# A nanobody against Holliday junction resolvase, mutation by mutation

The starting design is a nanobody that meets its target, Holliday junction resolvase, with its framework face as well as its CDR loops.

Target sequence: MMKYSKRKGYLAERKVRMILNKHGWTTVRSGGSLGSADLVCLWRGRCILIQVKSTSKSALYTSRIPKEIQGFPLYVVVDFGYGNIRVFKPGEKATESGGVPLSKFLKTFKTAVNSA

Starting nanobody: QVQLVESGGGSVQPGGSLRLSCVVSGYTFNVYFTGWFRQVPGKGLEWVSGINRKTGNTYYADSVKGRFTISQDNAKNTVYLQMNSLKPEDTAMYYCAAFERGPDYYVAIVYWGKGTQVTVSS

In silico complex, binder last:
């Protein structure tokens, strides 16, 4: 029972890491030590934290997830299945059509950082 | 501008100890967190430990809990990593990293040292 949900979480995290790596990010597992964050994500002197969720439901609530951990910004990335992987801020209701697709989020982030 | 200089690396036998130091200099007013990462050549970067500059709260990856201790001396802008009970698996280049808040809440700015080599072998 619990072993199946761990496998789905592992697979979702792997997919998210592959997408981040494809967009030039270095991803580092937090090793259980940074609260709810799963990944430390690094790109060109920038860092964000990501918590990865996987669900078969059409929505998730993220109200218990902090906006940041020790001053690091935290994003929630939800794998809804069938290639639908989306980024949310903590506290948002995560839905299959809400937030921003991960690939678009990463492209937008690069544009904002390069303009800064 | 923030600069980091690591020291204290070297070669030891399994079960040995080393103490790494990281001196953080430059405009450090906005640095809120300092940490250690490590990398074995040809493998991915691994998070090791961190410390919050203001609160002193410490954080450790599961692989090093109970063996490594991070500490800081804010008067010297120095962070230390005491590494005890070293194993061959701890062999890596160790990097110190300092973190600032970015221009907005949605990104942190990270500065890296050049690294110091730790080698654990019999």
């Amino acid at each position: 029972m619990m072993k199946y949900s761990k496998r789905k979480g592992y697979l979702a995290e792997r997919k998210v890491r592959m997408i981040l790596n494809k967009h030039g990010w270095t991803t580092v597992r937090s090793g259980g030590s940074l609260g709810s964050a799963d990944l430390v994500c690094l790109w060109r002197g920038r860092c964000i934290l990501i918590q990865v969720k996987s669900t078969s439901k059409s929505a998730l609530y993220t109200s218990r997830i902090p906006k940041e951990i020790q001053g690091f910004p935290l994003y929630v990335v939800v794998d809804f299945g069938y290639g639908n992987i989306r980024v949310f801020k903590p506290g948002e209701k995560a839905t299959e059509s809400g937030g921003v697709p991960l690939s678009k989020f990463l492209k937008t982030f690069k544009t904002a950082v390069n303009s800064a | 501008q923030v600069q980091l200089v690591e020291s204290g690396g070297g070669s030891v036998q399994p079960g040995g100890s080393l103490r790494l130091s990281c001196v953080v200099s430059g405009y450090t007013f906005n640095v809120y967190f300092t940490g250690w990462f490590r990398q074995v050549p040809g493998k991915g970067l691994e998070w090791v430990s961190g410390i919050n500059r203001k609160t002193g709260n410490t954080y450790y990856a599961d692989s090093v809990k109970g063996r490594f201790t991070i500490s800081q001396d804010n008067a010297k802008n120095t962070v230390y990593l005491q590494m005890n009970s070293l194993k061959p698996e701890d062999t890596a280049m160790y990097y110190c990293a300092a973190f600032e808040r970015g221009p907005d809440y949605y990104v942190a700015i990270v500065y890296w040292g050049k690294g110091t080599q730790v080698t654990v072998s019999s």

Numbering is sequential along each chain and follows no antibody scheme. The nanobody's CDR1 rests on the target's Gln70–Gly71–Phe72 loop, and CDR2 reaches from that loop to Ser33 and Leu34. CDR3 makes backbone hydrogen bonds with target Gly45 and Cys47, while framework side chains cover target Val28 and Leu42. Nothing here is measured: the structures and the outcomes all come from computational prediction.

Each trial alters the incumbent, the best design so far, and a mutation is carried forward only if it improves on it.

## Trial 1: Val110→Leu

Val110 in CDR3 lies against target Gly45, and their backbones share a hydrogen bond. Leucine underperforms in silico. It keeps that bond and also reaches target Leu42, so the contacts do not explain the setback.

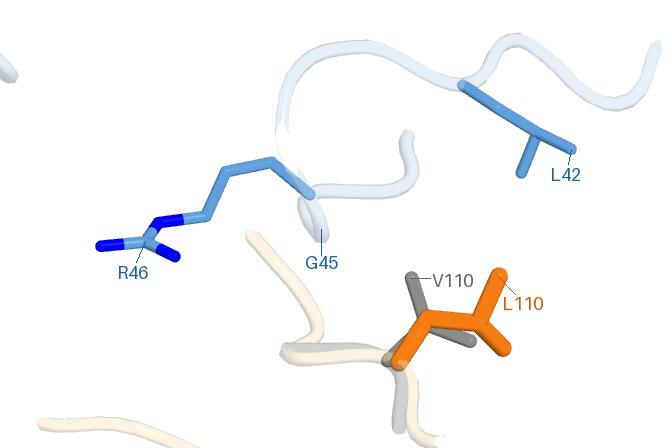
Val110→Leu, with the old side chain in gray, the new one in orange, and target Leu42, Gly45 and Arg46 in blue. Throughout, dashed lines are the polar contacts of just the one model drawn; only those that persist from model to model count as bonds in the text.

## Trial 2: Phe33→Asn

Phe33 in CDR1 rests on target Gln70 and Phe72. Replacing it with asparagine is predicted to be damaging. Asn33 touches only Phe72, and other contacts go too, including the hydrogen bond from binder Tyr32 to target Gly71. The ring may help seat the surrounding interface.

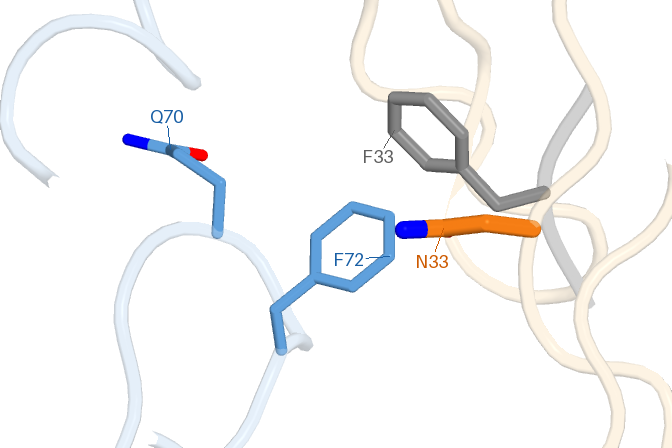
Phe33→Asn beside target Gln70 and Phe72.

## Trial 3: Arg101→Met

Arg101 in CDR3 forms a salt bridge with target Glu68 and leans on Gly71. With methionine, the design underperforms severely in silico. The complex cannot be placed reliably, so there are no new contacts to read. Methionine is long and flexible but uncharged, making loss of the salt bridge the likely cause.

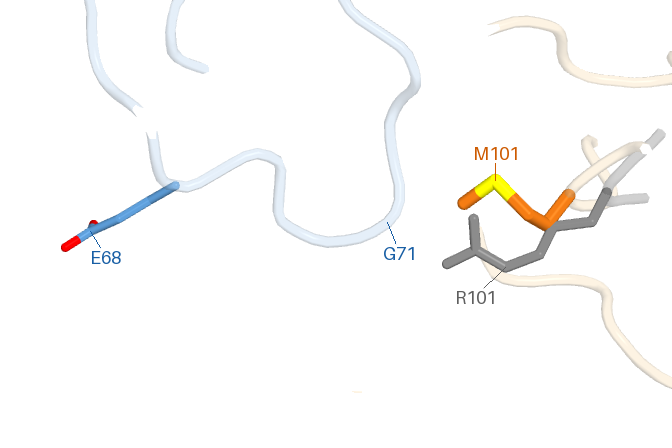
Arg101→Met with target Glu68 and Gly71.

## Trial 4: Tyr32→Phe

Tyr32 in CDR1 spans target Gln70, Gly71 and Phe72 and hydrogen-bonds to the Gly71 backbone. Phenylalanine is predicted to be advantageous, and it joins the incumbent. The ring covers the same stretch without the hydrogen bond, while binder Trp47 trades packing against target Ser33 for a hydrogen bond to it. Perhaps the tyrosine hydroxyl does not repay the cost of taking it out of water.

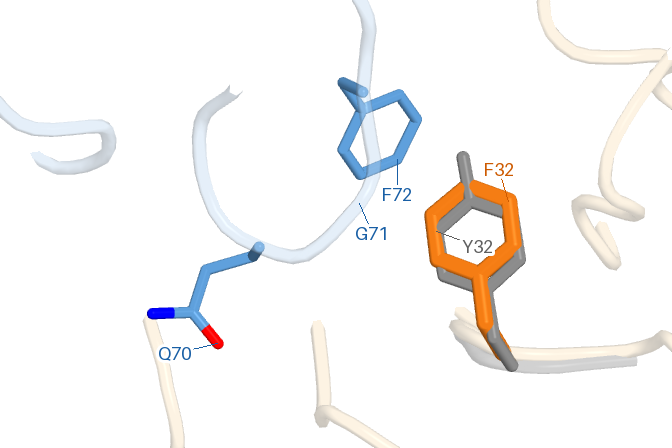
Tyr32→Phe against target Gln70, Gly71 and Phe72.

## Trial 5: Phe99→Ile

Phe99 in CDR3 touches target Cys47 and Phe72. Isoleucine here is predicted to be highly damaging. It retains Phe72 but loses Cys47, and binder Val110 no longer nestles against target Gly45. The shorter side chain seems unable to bridge the target's strand and loop.

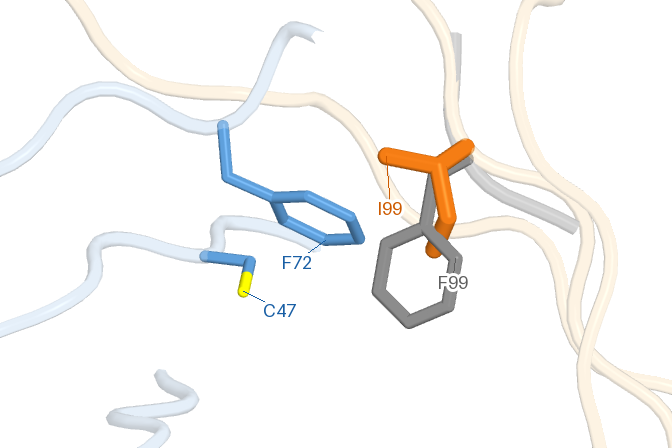
Phe99→Ile with target Cys47 and Phe72.

## Trial 6: Phe99→Thr

The same ring between target Cys47 and Phe72 now becomes a small, polar threonine. This underperforms the incumbent in silico. Cys47 is again lost, and a new contact between binder Ala108 and target Phe72 does not rescue the design. Reach is probably the shared problem, though the contacts leave it unclear why isoleucine costs more.

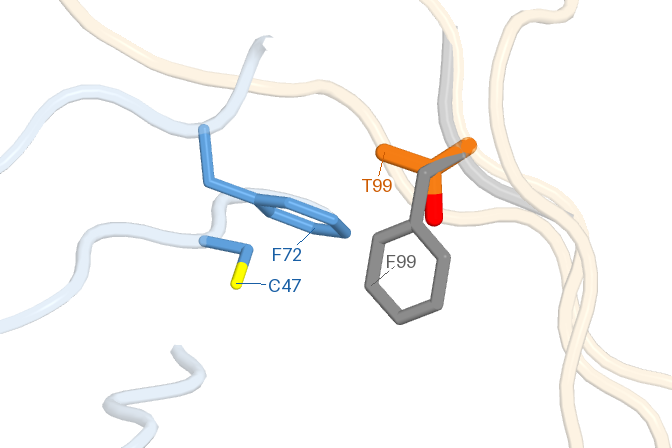
Phe99→Thr with target Cys47 and Phe72.

## Trial 7: Val107→Tyr

In the incumbent, CDR3's Val107 contacts target Arg46, Ile48 and Phe109. Tyrosine outperforms it in silico and is carried forward. It gives up Ile48, keeps Arg46 and Phe109, and extends to Val113. The larger ring plausibly covers more of the hydrophobic helical surface formed by Phe109 and Val113.

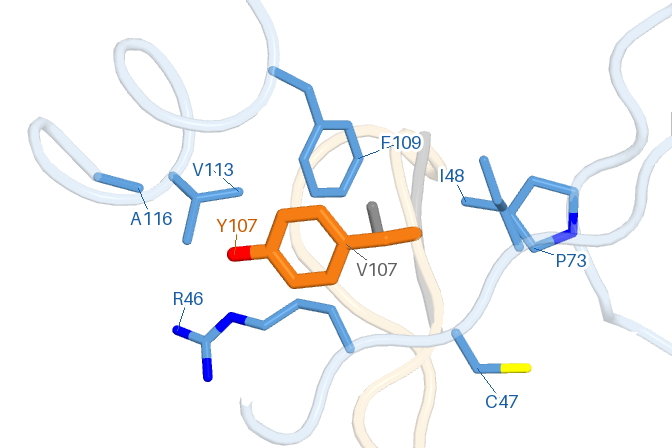
Val107→Tyr among target residues including Arg46, Ile48, Phe109 and Val113.

## Trial 8: Phe32→Ile

Binder Phe32 lies along target Gln70, Gly71 and Phe72. The change to isoleucine is predicted to be damaging. Only the Gly71 contact survives, which suggests that hydrophobicity is not enough and that covering this loop takes a broad, flat side chain.

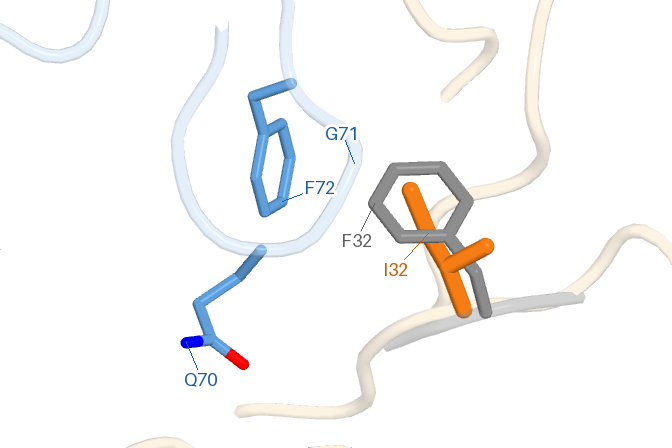
Phe32→Ile beside target Gln70, Gly71 and Phe72.

## Trial 9: Tyr59→Gln

Tyr59 in CDR2 sits against target Leu34 and Gln70, with a hydrogen bond to the latter. The glutamine variant outperforms in silico and becomes the incumbent. Gln59 touches the same residues but hydrogen-bonds instead to target Ser33 and the Leu34 backbone. Its flexible amide, both donor and acceptor, probably suits this loop's polar groups. Elsewhere, binder Phe37 gains target Val40 and binder Ala108 gains target Phe72, while binder Leu45 leaves target Thr26.

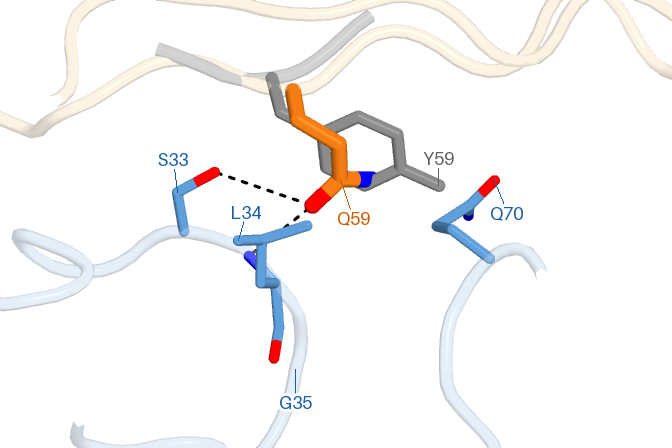
Tyr59→Gln with target Ser33, Leu34, Gly35 and Gln70.

## Trial 10: Phe33→Leu

Binder Phe33, still against target Gln70 and Phe72, is exchanged for leucine. The result underperforms in silico. Leu33 loses Gln70, and binder Gln59 loses its hydrogen bond to the target Leu34 backbone. Since leucine is nonpolar, the earlier asparagine result is unlikely to reflect polarity alone.

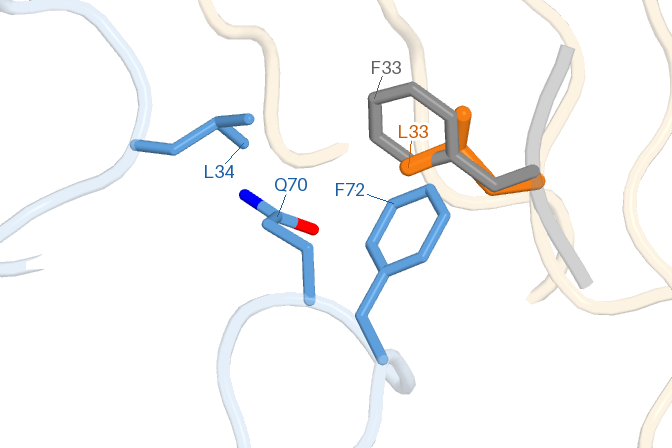
Phe33→Leu near target Leu34, Gln70 and Phe72.

## Trial 11: Tyr106→Asn

Tyr106 in CDR3 hydrogen-bonds through its backbone to target Tyr75. Asparagine is predicted to be tolerated, with no clear gain, so the tyrosine stays. The bond persists, as one might expect of a main-chain interaction, and the ring appears to add little.

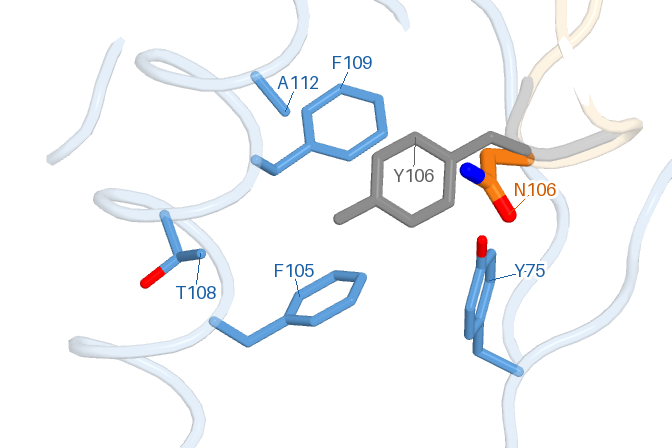
Tyr106→Asn with target residues including Tyr75, Phe105 and Phe109.

## Trial 12: Phe33→Ile

Here a β-branched isoleucine replaces the binder ring that meets target Gln70 and Phe72. The mutation is predicted to be damaging. Ile33 still touches both, but binder Phe37 and Trp47 lose target Val40 and Ser30 respectively, and binder Gln59 loses its bond to the target Leu34 backbone. As with asparagine and leucine, the losses spread, suggesting that the ring helps set how the whole nanobody sits.

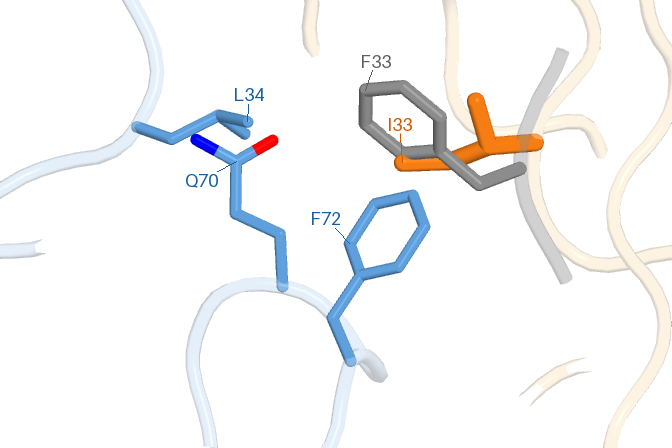
Phe33→Ile near target Leu34, Gln70 and Phe72.

## Trial 13: Phe32→Leu

Leucine takes the place of binder Phe32, which covers target Gln70 through Phe72. In silico, it underperforms. Leu32 holds only Phe72, and binder Trp47 and Gln59 lose hydrogen bonds to target Ser33 and Leu34 respectively. Like isoleucine, it seems to lack the shape to span the loop.

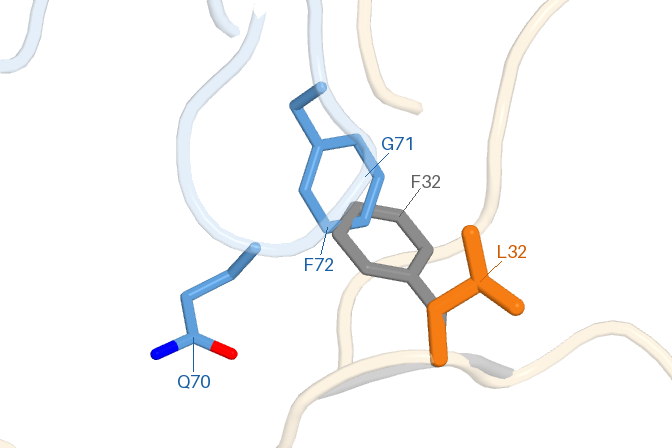
Phe32→Leu beside target Gln70, Gly71 and Phe72.

## Trial 14: Ile109→Val

Ile109 in CDR3 only grazes target Gly45 in the incumbent. Trimming it to valine is predicted to be neutral, and the incumbent stands. Valine makes the same glancing contact, so the missing methyl group probably does little at the interface.

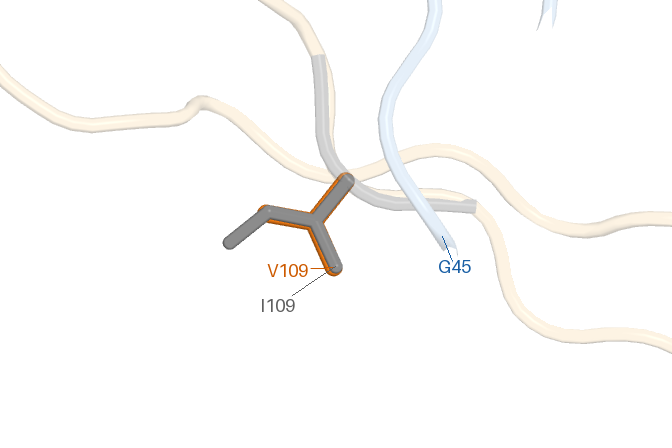
Ile109→Val next to target Gly45.

## Trial 15: Tyr105→Ile

Tyr105 in CDR3 has just a marginal contact with target Pro73. Isoleucine is predicted to be tolerated but brings no advantage, and it is not kept. It is equally peripheral, which likely explains why so different a shape matters so little.

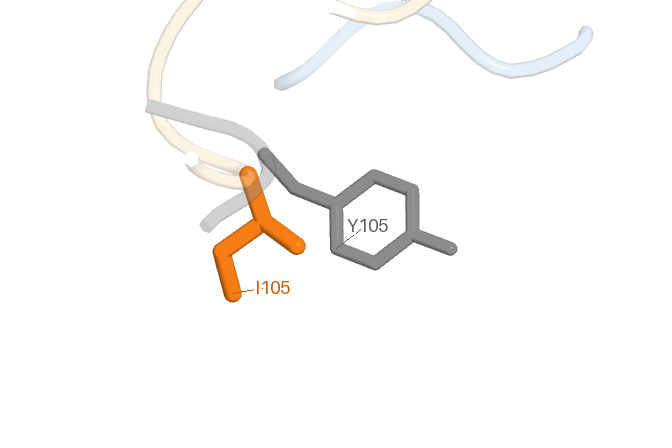
Tyr105→Ile, with no target residue near enough to be drawn.

## Trial 16: Phe32→Val

Binder Phe32, lying across target Gln70, Gly71 and Phe72, is shortened to valine. This underperforms by a wide margin in silico. Val32 reaches only Phe72, binder Phe37 loses target Val40, and binder Trp47 loses target Ser30 and its hydrogen bond to Ser33. The smallest residue tried here costs the most, consistent with a need to cover the whole loop.

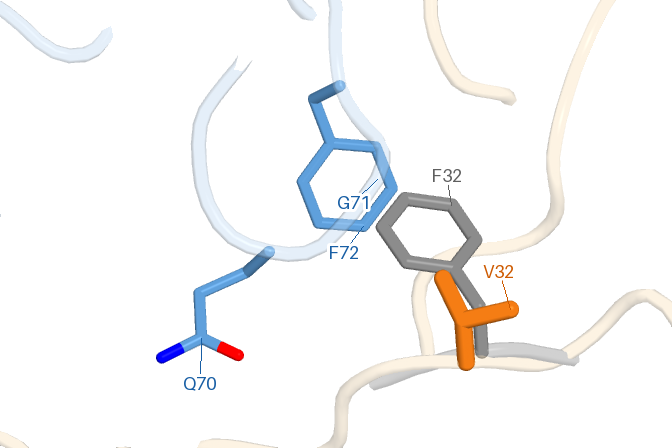
Phe32→Val beside target Gln70, Gly71 and Phe72.

## The resulting design

The overall best design carries Tyr32→Phe, Val107→Tyr and Tyr59→Gln. It far outperforms the starting nanobody in silico, and its interface is predicted with confidence.

Final nanobody: QVQLVESGGGSVQPGGSLRLSCVVSGYTFNVFFTGWFRQVPGKGLEWVSGINRKTGNTQYADSVKGRFTISQDNAKNTVYLQMNSLKPEDTAMYYCAAFERGPDYYYAIVYWGKGTQVTVSS

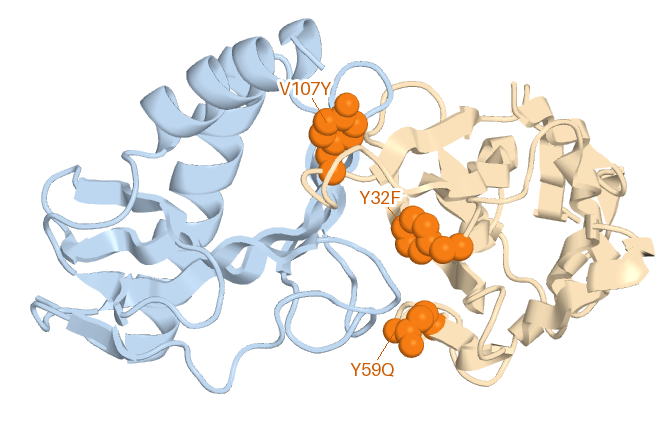
The whole final complex, with the target in pale blue, the binder in pale orange, and the mutated side chains Phe32, Gln59 and Tyr107 as orange spheres.

## What this target wants from a binder

The predictions favor aromatic rings around the target's Gln70–Phe72 loop. Phenylalanine is the best residue tried at binder positions 32, 33 and 99, with Phe99 also reaching target Cys47. They favor arginine at binder 101, opposite Glu68 in the starting model, tyrosine over valine at 107 to reach the target's helical Phe109 and Val113, and glutamine at 59 to hydrogen-bond with the target's Ser33–Leu34 loop.

Binder Ala108 and Val110 pair their backbones with target Cys47 and Gly45, and valine is preferred to leucine at 110. Framework Phe37, Leu45, Trp47 and Trp112 supply further packing in the model, though none is tested by mutation. Binder positions 105, 106 and 109 look more permissive, each on the evidence of a single substitution.

The changes to avoid, by these predictions, are removing the charge at 101 and replacing the rings at 32, 33 or 99 with smaller side chains, even hydrophobic ones.